# Mutating a nanobody against the toxin Doc

Target, the toxin Doc: MIGSKKEKSITQRRYSMEKFIVKRIIEIHDDIIKEYGGTSGLLTQGTLELLVYKVNREKDVFKQAALTLHTIAAQHPFFDGNKRTAFATAENILRDAGYYLHVDDDEVVNLMQKIAEYKCIVKTIEKWIREKAKATSGPIF

Starting nanobody (both chains are numbered sequentially, with no antibody scheme): DVQLVESGGGLVQPGGSLRLSCAASESLSGFYLMAWYRQGPGEQRELVAVITMFGYSNYADSVKGRFTISRDNAKNMVYLLMSNLRPEDTAVYYCNRPNSEPWGQGTQVTVSS

Predicted complex (target, then binder):
Amino acid sequence: MIGSKKEKSITQRRYSMEKFIVKRIIEIHDDIIKEYGGTSGLLTQGTLELLVYKVNREKDVFKQAALTLHTIAAQHPFFDGNKRTAFATAENILRDAGYYLHVDDDEVVNLMQKIAEYKCIVKTIEKWIREKAKATSGPIF
Amino acid sequence: DVQLVESGGGLVQPGGSLRLSCAASESLSGFYLMAWYRQGPGEQRELVAVITMFGYSNYADSVKGRFTISRDNAKNMVYLLMSNLRPEDTAVYYCNRPNSEPWGQGTQVTVSS
């Protein structure tokens, strides 16, 4: 019946108390600009509001991450740093669910470029995320 | 190619702490994942911790809450702060990017009473 959720409860307790909201995305973007440069600034808050609405209604964490990657990287709600912000925000969602993306540099660059060029739909991104996501509790090769 | 040199290992008592360092020959800002691995006697190399270029980290279950990975892009360094060490943590520790070769010589950590 209810088994121990010790590993999941500790991680979930911390991250399940944090809501996915527009402010969180903007904070991630600010950190990205501070670390990697570029011009800070939000062009379309409405894009982020709709994304937050969709993500919070979606139960599947991998689809949540895919919606986030696609929306931010393709619709460019910020002046700069959209690709990095998209990826960092999607990682934040996955991390809260106990996953990280095990990918090399070329894979990240290639995917983010395709999304920015409108050559990659949400379903394809979701499949890629499922293939590359690894749980934090297992061995990784 | 990037050279990665591990250091900071040594002999420590159970419950002790060590900080491992990994010096990179090139800027880390272009590398998405950096990781620490370890290999105990007669065992396969296993992933211990990863950190993304955005600062998100993940850990093997066996070290969660005891180890902290960090990176300093300005100094081209990756660190592993190990606390509350146990005999089971005895291994050669390696720093690398996932799916990358070659491996360095590693740094030996020995935890014994």

All structures and binding outcomes here were predicted by computation, and none was measured.

## Tyr56Ala

The binder with Tyr56Ala was predicted to underperform the incumbent, at this point the starting design. Tyr56, in CDR2, had rested against the target's Glu91, Asn92 and Arg95. The mutant could not be placed reliably on Doc, which suggested that a lone methyl group was too little to cover this stretch of helix.

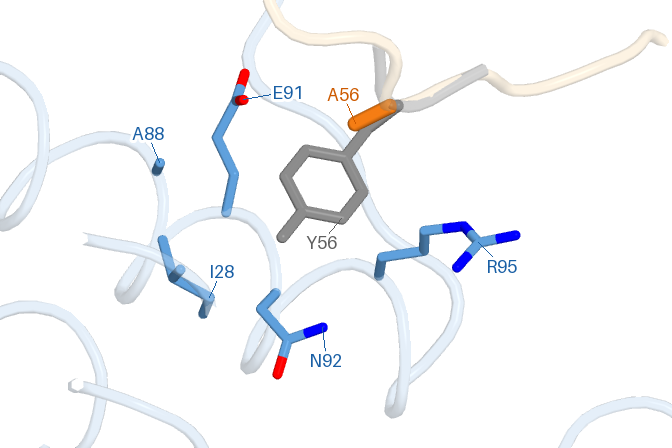
Tyr56Ala overlaid on the earlier pose near Doc's Glu91, Asn92 and Arg95, with the old side chain gray, the new one orange and target residues blue. Here and below, any dashes link polar atoms that lie close in one sampled model; a bond that most other predictions lack is treated as absent in the text.

## Leu33Asp

The computed outcome of Leu33Asp was a loss of binding. Leu33, in CDR1, had leaned on the target's His102, and with aspartate no dependable binding mode emerged. A carboxylate is costly to strip of water, and it probably made a poor substitute for hydrocarbon against the histidine ring.

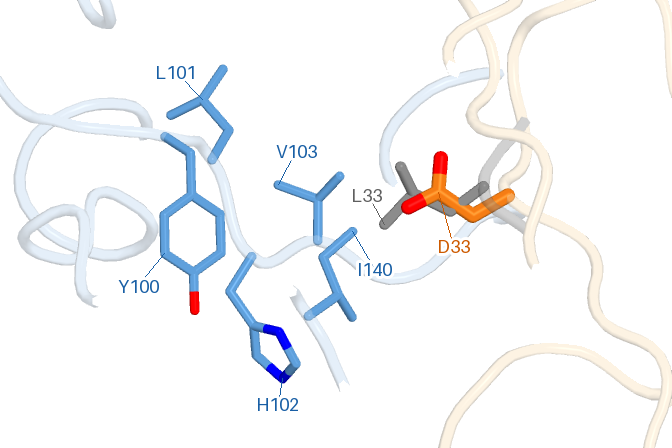
Leu33Asp beside Doc's Tyr100, Leu101, His102 and Val103.

## Leu33Arg + Met53Leu

For Leu33Arg + Met53Leu, the predicted consequence for complex formation was a loss. Leu33 had met the target's His102, while Met53 in CDR2 had touched the target's Tyr36 and hydrogen-bonded to it through the backbone. The mutant's placement was uncertain. Another charge at 33 was a plausible culprit, but the mutations could not be separated.

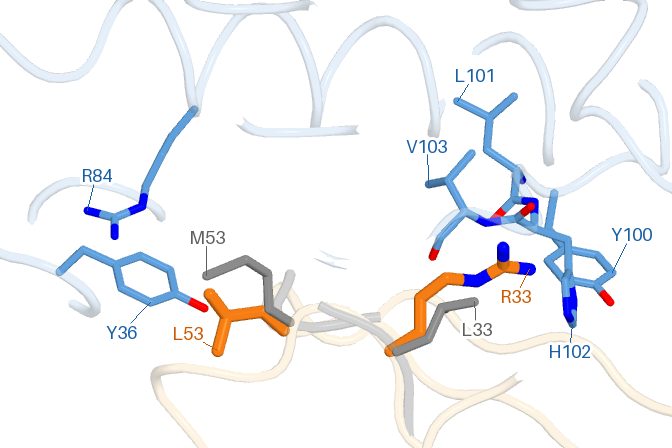
Leu33Arg + Met53Leu overlaid on the earlier pose, with Doc's Tyr36, Arg84 and His102.

## Phe31Glu + Leu33Pro

The binder with Phe31Glu + Leu33Pro fell short of the incumbent in predicted binding, and no trustworthy complex was found. In CDR1, Phe31 had only grazed the target's Asp105, and Leu33 had contacted His102. Glutamate might have been repelled by that aspartate, or proline, which lacks a backbone NH, might have distorted the loop.

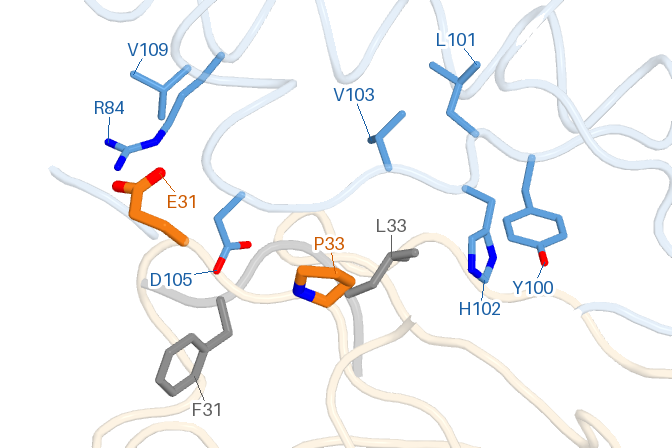
Phe31Glu + Leu33Pro overlaid on the earlier pose, with Doc's His102, Val103 and Asp105.

## Gly30Asn + Pro98Leu

The modelled outcome of Gly30Asn + Pro98Leu was a gain in binding, and this mutant became the incumbent. Asn30 in CDR1 skimmed the target's Asp105 much as glycine had. In CDR3, Leu98 kept proline's contact with the target's His102 and also reached Val103, while framework Arg71 picked up the target's Thr11. Extra nonpolar contact from leucine was an appealing explanation, although neither mutation was tried alone.

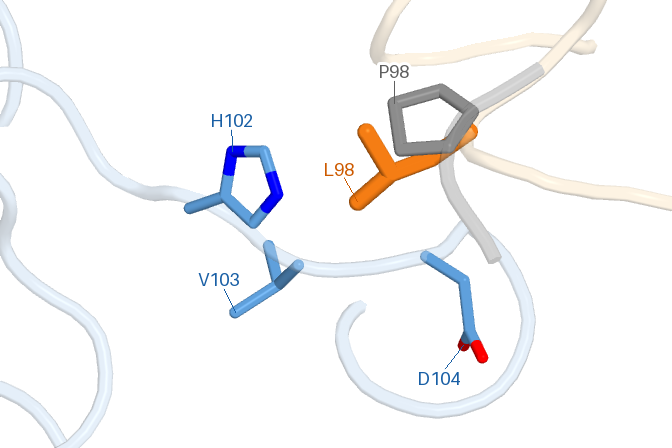
Pro98Leu next to Doc's His102, Val103 and Asp104.

## Asn30Asp + Phe54Tyr

With Asn30Asp + Phe54Tyr, the predicted effect on complex formation was a large loss. Phe54 in CDR2 had nestled among the target's Ile32, Phe87 and Ala88, and Asn30 had lain at the fringe near Asp105. The mutant had no well-defined position on Doc. An unpaired hydroxyl in that greasy patch could have been responsible, as could a new negative charge near the aspartate.

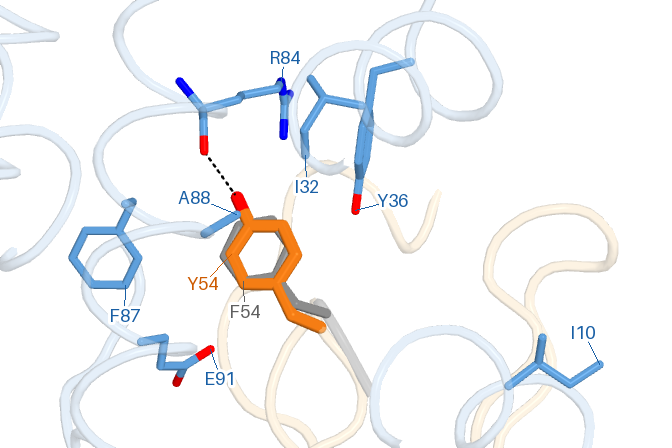
Phe54Tyr among Doc's Ile32, Arg84, Phe87 and Ala88.

## Met53Trp + Phe54Met

The binder with Met53Trp + Phe54Met roughly matched the incumbent in predicted binding and was not kept. Trp53 retained contact with the target's Tyr36 and added Arg84, but backbone and Asn73 hydrogen bonds from the binder to Tyr36 disappeared. Met54 touched the target's Ala88 and Glu91, giving up Ile32 and Phe87. The larger side chain at 53 may have compensated for the slimmer one at 54.

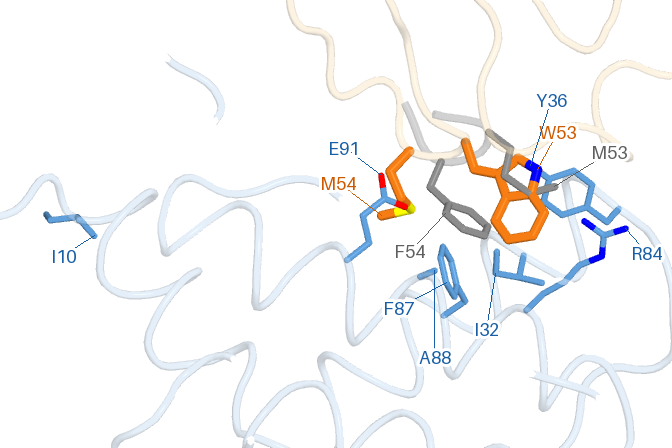
Met53Trp + Phe54Met with Doc's Tyr36, Arg84, Phe87, Ala88 and Glu91.

## Tyr32Leu

The computed outcome of Tyr32Leu was a severe loss of binding. Tyr32 in CDR1 had sat against the target's Phe87, Glu91, Val103 and Val108, hydrogen-bonding to Glu91 and, through the backbone, to Asp105. The leucine mutant could not be docked convincingly. Hydrophobicity alone was apparently not enough here: tyrosine offered both a flat ring for the nonpolar residues and a hydroxyl for the glutamate.

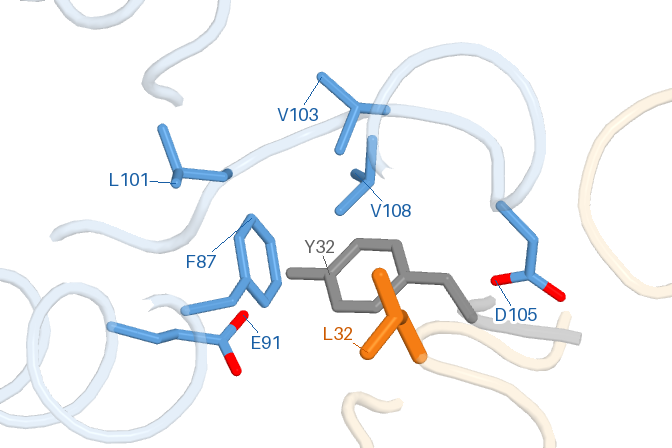
Tyr32Leu surrounded by Doc's Phe87, Glu91, Val103, Asp105 and Val108.

## Tyr56Val

For Tyr56Val, the predicted consequence for complex formation was a large gain, and it was carried forward. Val56 still touched the target's Glu91 and Arg95 but gave up tyrosine's contact and hydrogen bond with Asn92. The nanobody shifted, bringing its Tyr32 against Doc's Asp105, Leu33 against Tyr100 and Tyr37 against Ile140, while loosening around Doc's Tyr36.

Since alanine had fared poorly, smaller was not simply better. Valine seemed small enough to let the binder reseat, yet large enough to cover the nonpolar stems of the charged side chains.

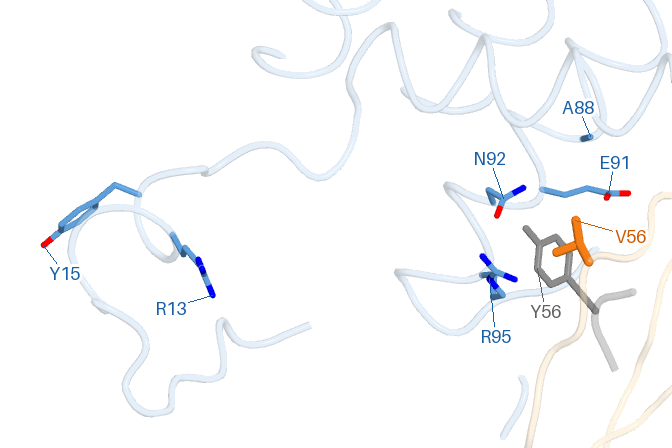
Tyr56Val facing Doc's Glu91, Asn92 and Arg95.

## Leu33Ile + Met53Leu

The binder with Leu33Ile + Met53Leu was predicted to underperform the incumbent badly. Locally, little changed: Ile33 still met the target's Tyr100, and Leu53 kept the backbone hydrogen bond to Tyr36. The binder moved, however, and its Tyr37, Leu47 and Asp61 lost their respective contacts with Doc's Ile140, Thr136 and Ser137. That weaker hold on the target's C-terminal loop may have outweighed a new contact between the binder's Asn58 and Doc's Tyr100.

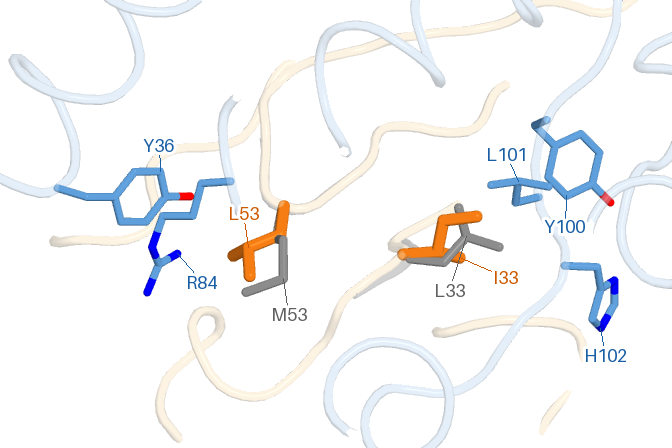
Leu33Ile + Met53Leu with Doc's Tyr36, Tyr100 and His102.

## Glu101Arg

The modelled outcome of Glu101Arg was a steep loss of binding. Neither side chain at this CDR3 position touched Doc consistently, so direct contacts did not explain it. Elsewhere, the binder's Arg97 lost its salt bridge to the target's Asp104, Leu98 its backbone hydrogen bond to His102, and Leu47 its contact with Thr136. Reversing the charge may have unsettled CDR3 itself.

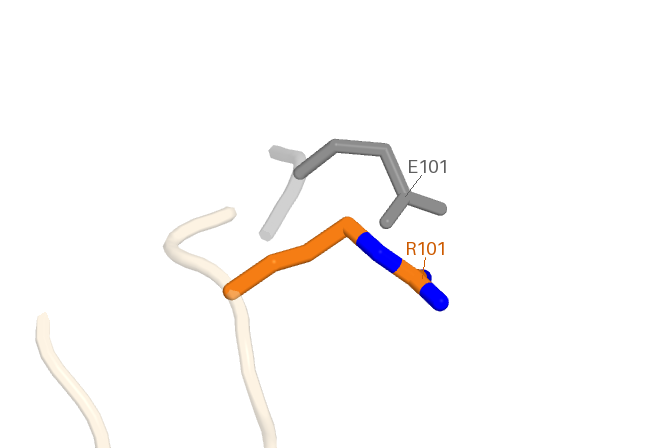
Glu101Arg, with no target residue near enough to be drawn.

## Phe31Tyr + Val56Tyr

Phe31Tyr + Val56Tyr had a strongly unfavorable predicted effect on complex formation. Tyr31 made fuller contact with the target's Asp105 than phenylalanine had, and Tyr56 recovered its hydrogen bond to Asn92. The binder shifted back toward Doc's Tyr36, while its framework lost contacts with Doc's Tyr100, Thr136 and Ile140. This looked like an undoing of the valine's benefit, though Tyr31 could have contributed.

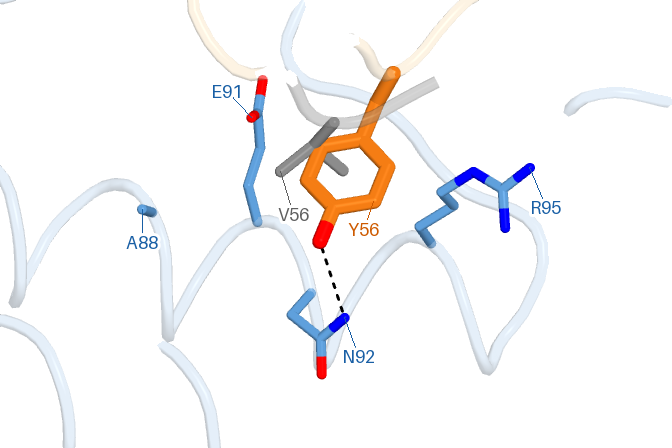
Val56Tyr against Doc's Ala88, Glu91, Asn92 and Arg95.

## Phe54Tyr + Arg97Tyr

The binder with Phe54Tyr + Arg97Tyr trailed the incumbent by a wide margin in predicted binding, and its position on Doc was unresolved. Phe54 had contacted the target's Ile32, Arg84, Phe87 and Ala88. Arg97 in CDR3 had formed salt bridges with the target's Asp104 and Asp105, which neutral tyrosine could not replace. Both mutants containing Tyr54 had now done badly, but each carried another suspect mutation.

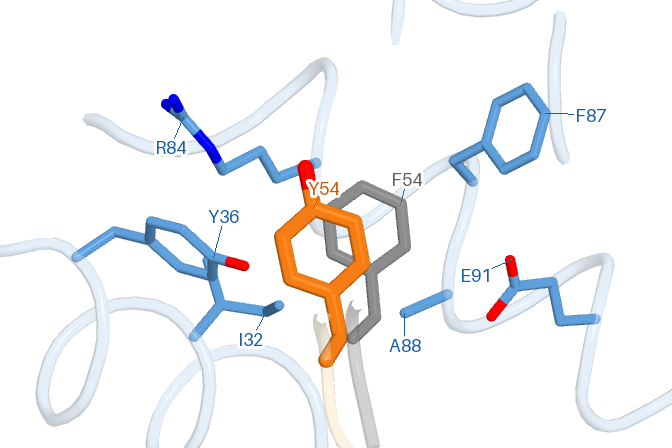
Phe54Tyr overlaid on the earlier pose, with Doc's Ile32, Arg84, Phe87 and Ala88.

## Leu33Ile + Ser57Thr

The computed outcome of Leu33Ile + Ser57Thr was a gain in binding, making it the incumbent. The binder repositioned, with residue 33 moving from the target's Tyr100 to His102. Residue 57 in CDR2 stayed peripheral, brushing the target's Thr136 instead of Arg95. The binder's Ser29 gained hydrogen bonds to Doc's Glu35 and Tyr36, while Tyr37 and Leu47 let go of Doc's Ile140 and Tyr100, respectively.

Leu33Ile had done badly alongside Met53Leu on the same parent, so its partner mutation evidently mattered, and isoleucine could not take the credit alone.

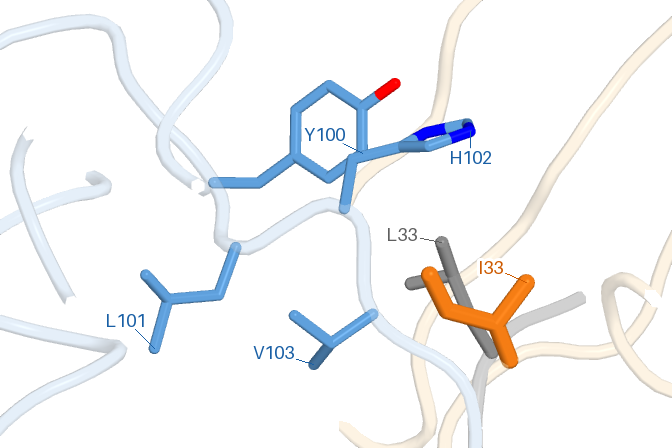
Leu33Ile beside Doc's Tyr100, Leu101, His102 and Val103.

## Val56Trp + Asn58Trp

For Val56Trp + Asn58Trp, the predicted consequence for complex formation was a heavy loss. Val56 had by then settled against the target's Arg95 and Tyr100. Asn58, also in CDR2, had touched the target's Tyr100 and Ile140 and hydrogen-bonded to the backbone of Gly138. No credible arrangement was found for the mutant, probably because the bulky indoles crowded the space around Doc's Tyr100.

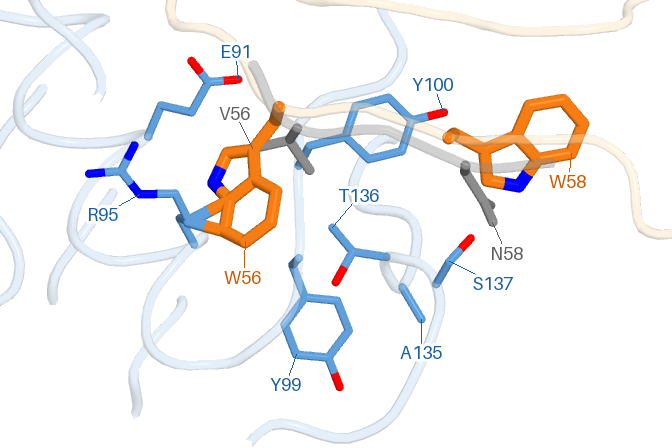
Val56Trp + Asn58Trp near Doc's Arg95, Tyr100 and Thr136.

## Asn58Ile

The binder with Asn58Ile was predicted to bind far less well than the incumbent. Isoleucine preserved the contacts with the target's Tyr100 and Ile140 but had no amide to hydrogen-bond with the Gly138 backbone. The binder's Ser29 also exchanged its bonds to Doc's Glu35 and Tyr36 for one to Arg84, and Val50 left Doc's Tyr100. Despite its nonpolar neighbors, position 58 appeared to need a polar group.

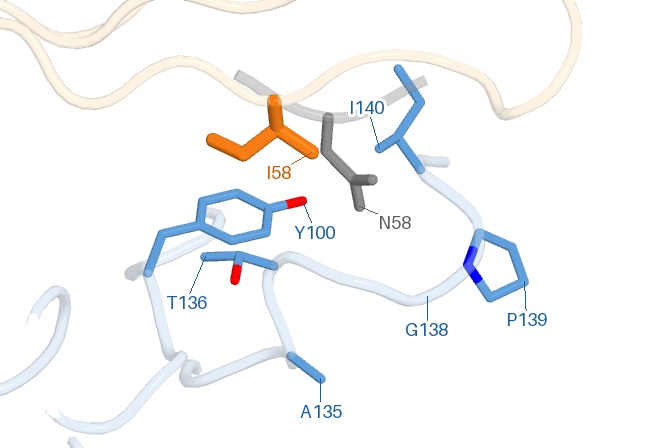
Asn58Ile with Doc's Tyr100, Gly138 and Ile140.

## Gly55Thr + Tyr59Trp

The modelled outcome of Gly55Thr + Tyr59Trp, both in CDR2, was a large loss of binding. Thr55 remained marginal near the target's Arg95. Where Tyr59 had just reached the target's Ile140, Trp59 lay against it and Ser137, and both Trp59 and Asn58 gained hydrogen bonds to that serine. However, the binder's Leu47 and Val50 lost Doc's Ile140, and Ser29 lost its bond to Glu35. Tryptophan may have displaced useful contacts, or threonine may have strained a turn that suited glycine.

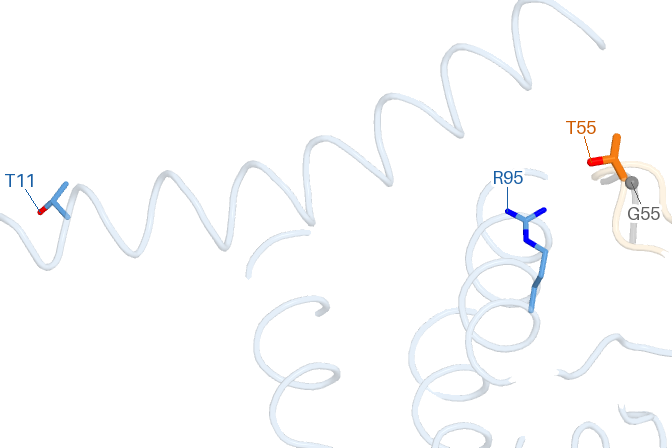
Gly55Thr near Doc's Thr11 and Arg95.

## Val56Tyr

With Val56Tyr, the predicted effect on complex formation was a large loss. Tyrosine again contacted the target's Glu91, Asn92 and Arg95 and hydrogen-bonded to Asn92, but abandoned valine's contact with Tyr100. As the binder shifted, its Thr52 gained a bond to Doc's Glu91, while Ser29 lost Glu35 and Tyr36 and Leu47 lost Ile140. This single mutation supported the idea that tyrosine's attractive local contacts came at the expense of the overall fit.

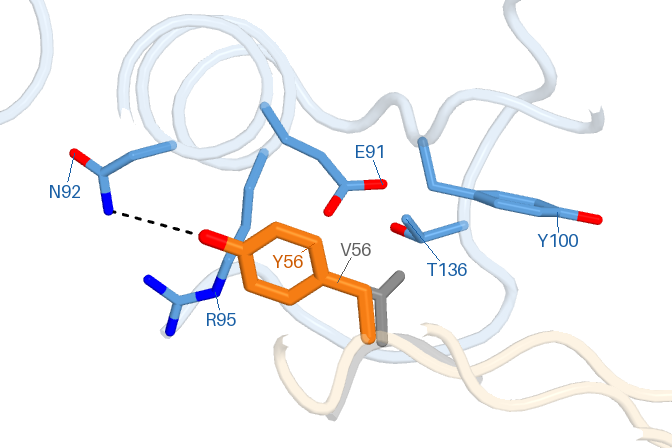
Val56Tyr with Doc's Glu91, Asn92, Arg95 and Tyr100.

## The overall best and what Doc asks of a binder

The best design carried Gly30Asn + Leu33Ile + Tyr56Val + Ser57Thr + Pro98Leu. It was predicted to bind far better than the starting nanobody, with a confidently modelled interface.

Its sequence: DVQLVESGGGLVQPGGSLRLSCAASESLSNFYIMAWYRQGPGEQRELVAVITMFGVTNYADSVKGRFTISRDNAKNMVYLLMSNLRPEDTAVYYCNRLNSEPWGQGTQVTVSS

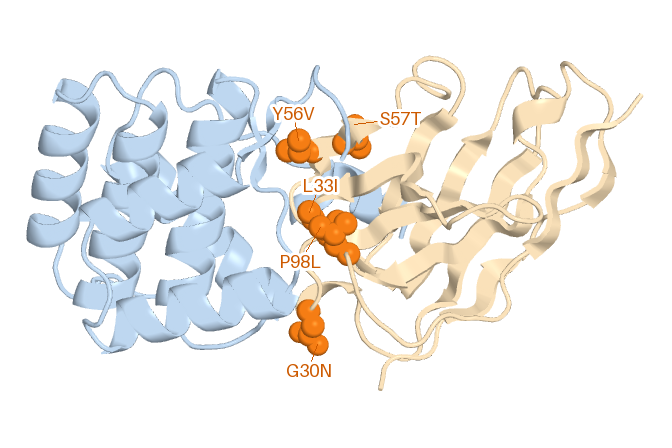
The whole final complex, with Doc pale blue, the nanobody pale orange and the side chains that differ from the start as orange spheres.

The predictions favored a tyrosine at binder position 32, with its ring against Doc's Phe87 and Val103 and a hydrogen bond to Glu91. At 54 they favored a nonpolar residue near Doc's Phe87 and Ala88: phenylalanine, or methionine when paired with Trp53. Position 56 did best with valine against Doc's Arg95 and Tyr100, and 58 with an asparagine bonding to Doc's Gly138 backbone.

The best design also placed aliphatic residues at 33 and 98 against Doc's His102, and Arg97 opposite Asp105. Its edges were held by Ser29 and Asn73 at Doc's Glu35, and by Leu47 and Val50 at Doc's Ile140.

The predictions disfavored Leu32, Asp33, Ile58, Arg101, and either alanine or tyrosine at 56 in the binder. Arg33, Pro33, Leu53, Tyr54, Tyr97 and tryptophans at 56, 58 or 59 were also suspect, though only seen in combinations. Extra contacts at a mutated residue were a poor guide to predicted binding unless the rest of the nanobody stayed well seated.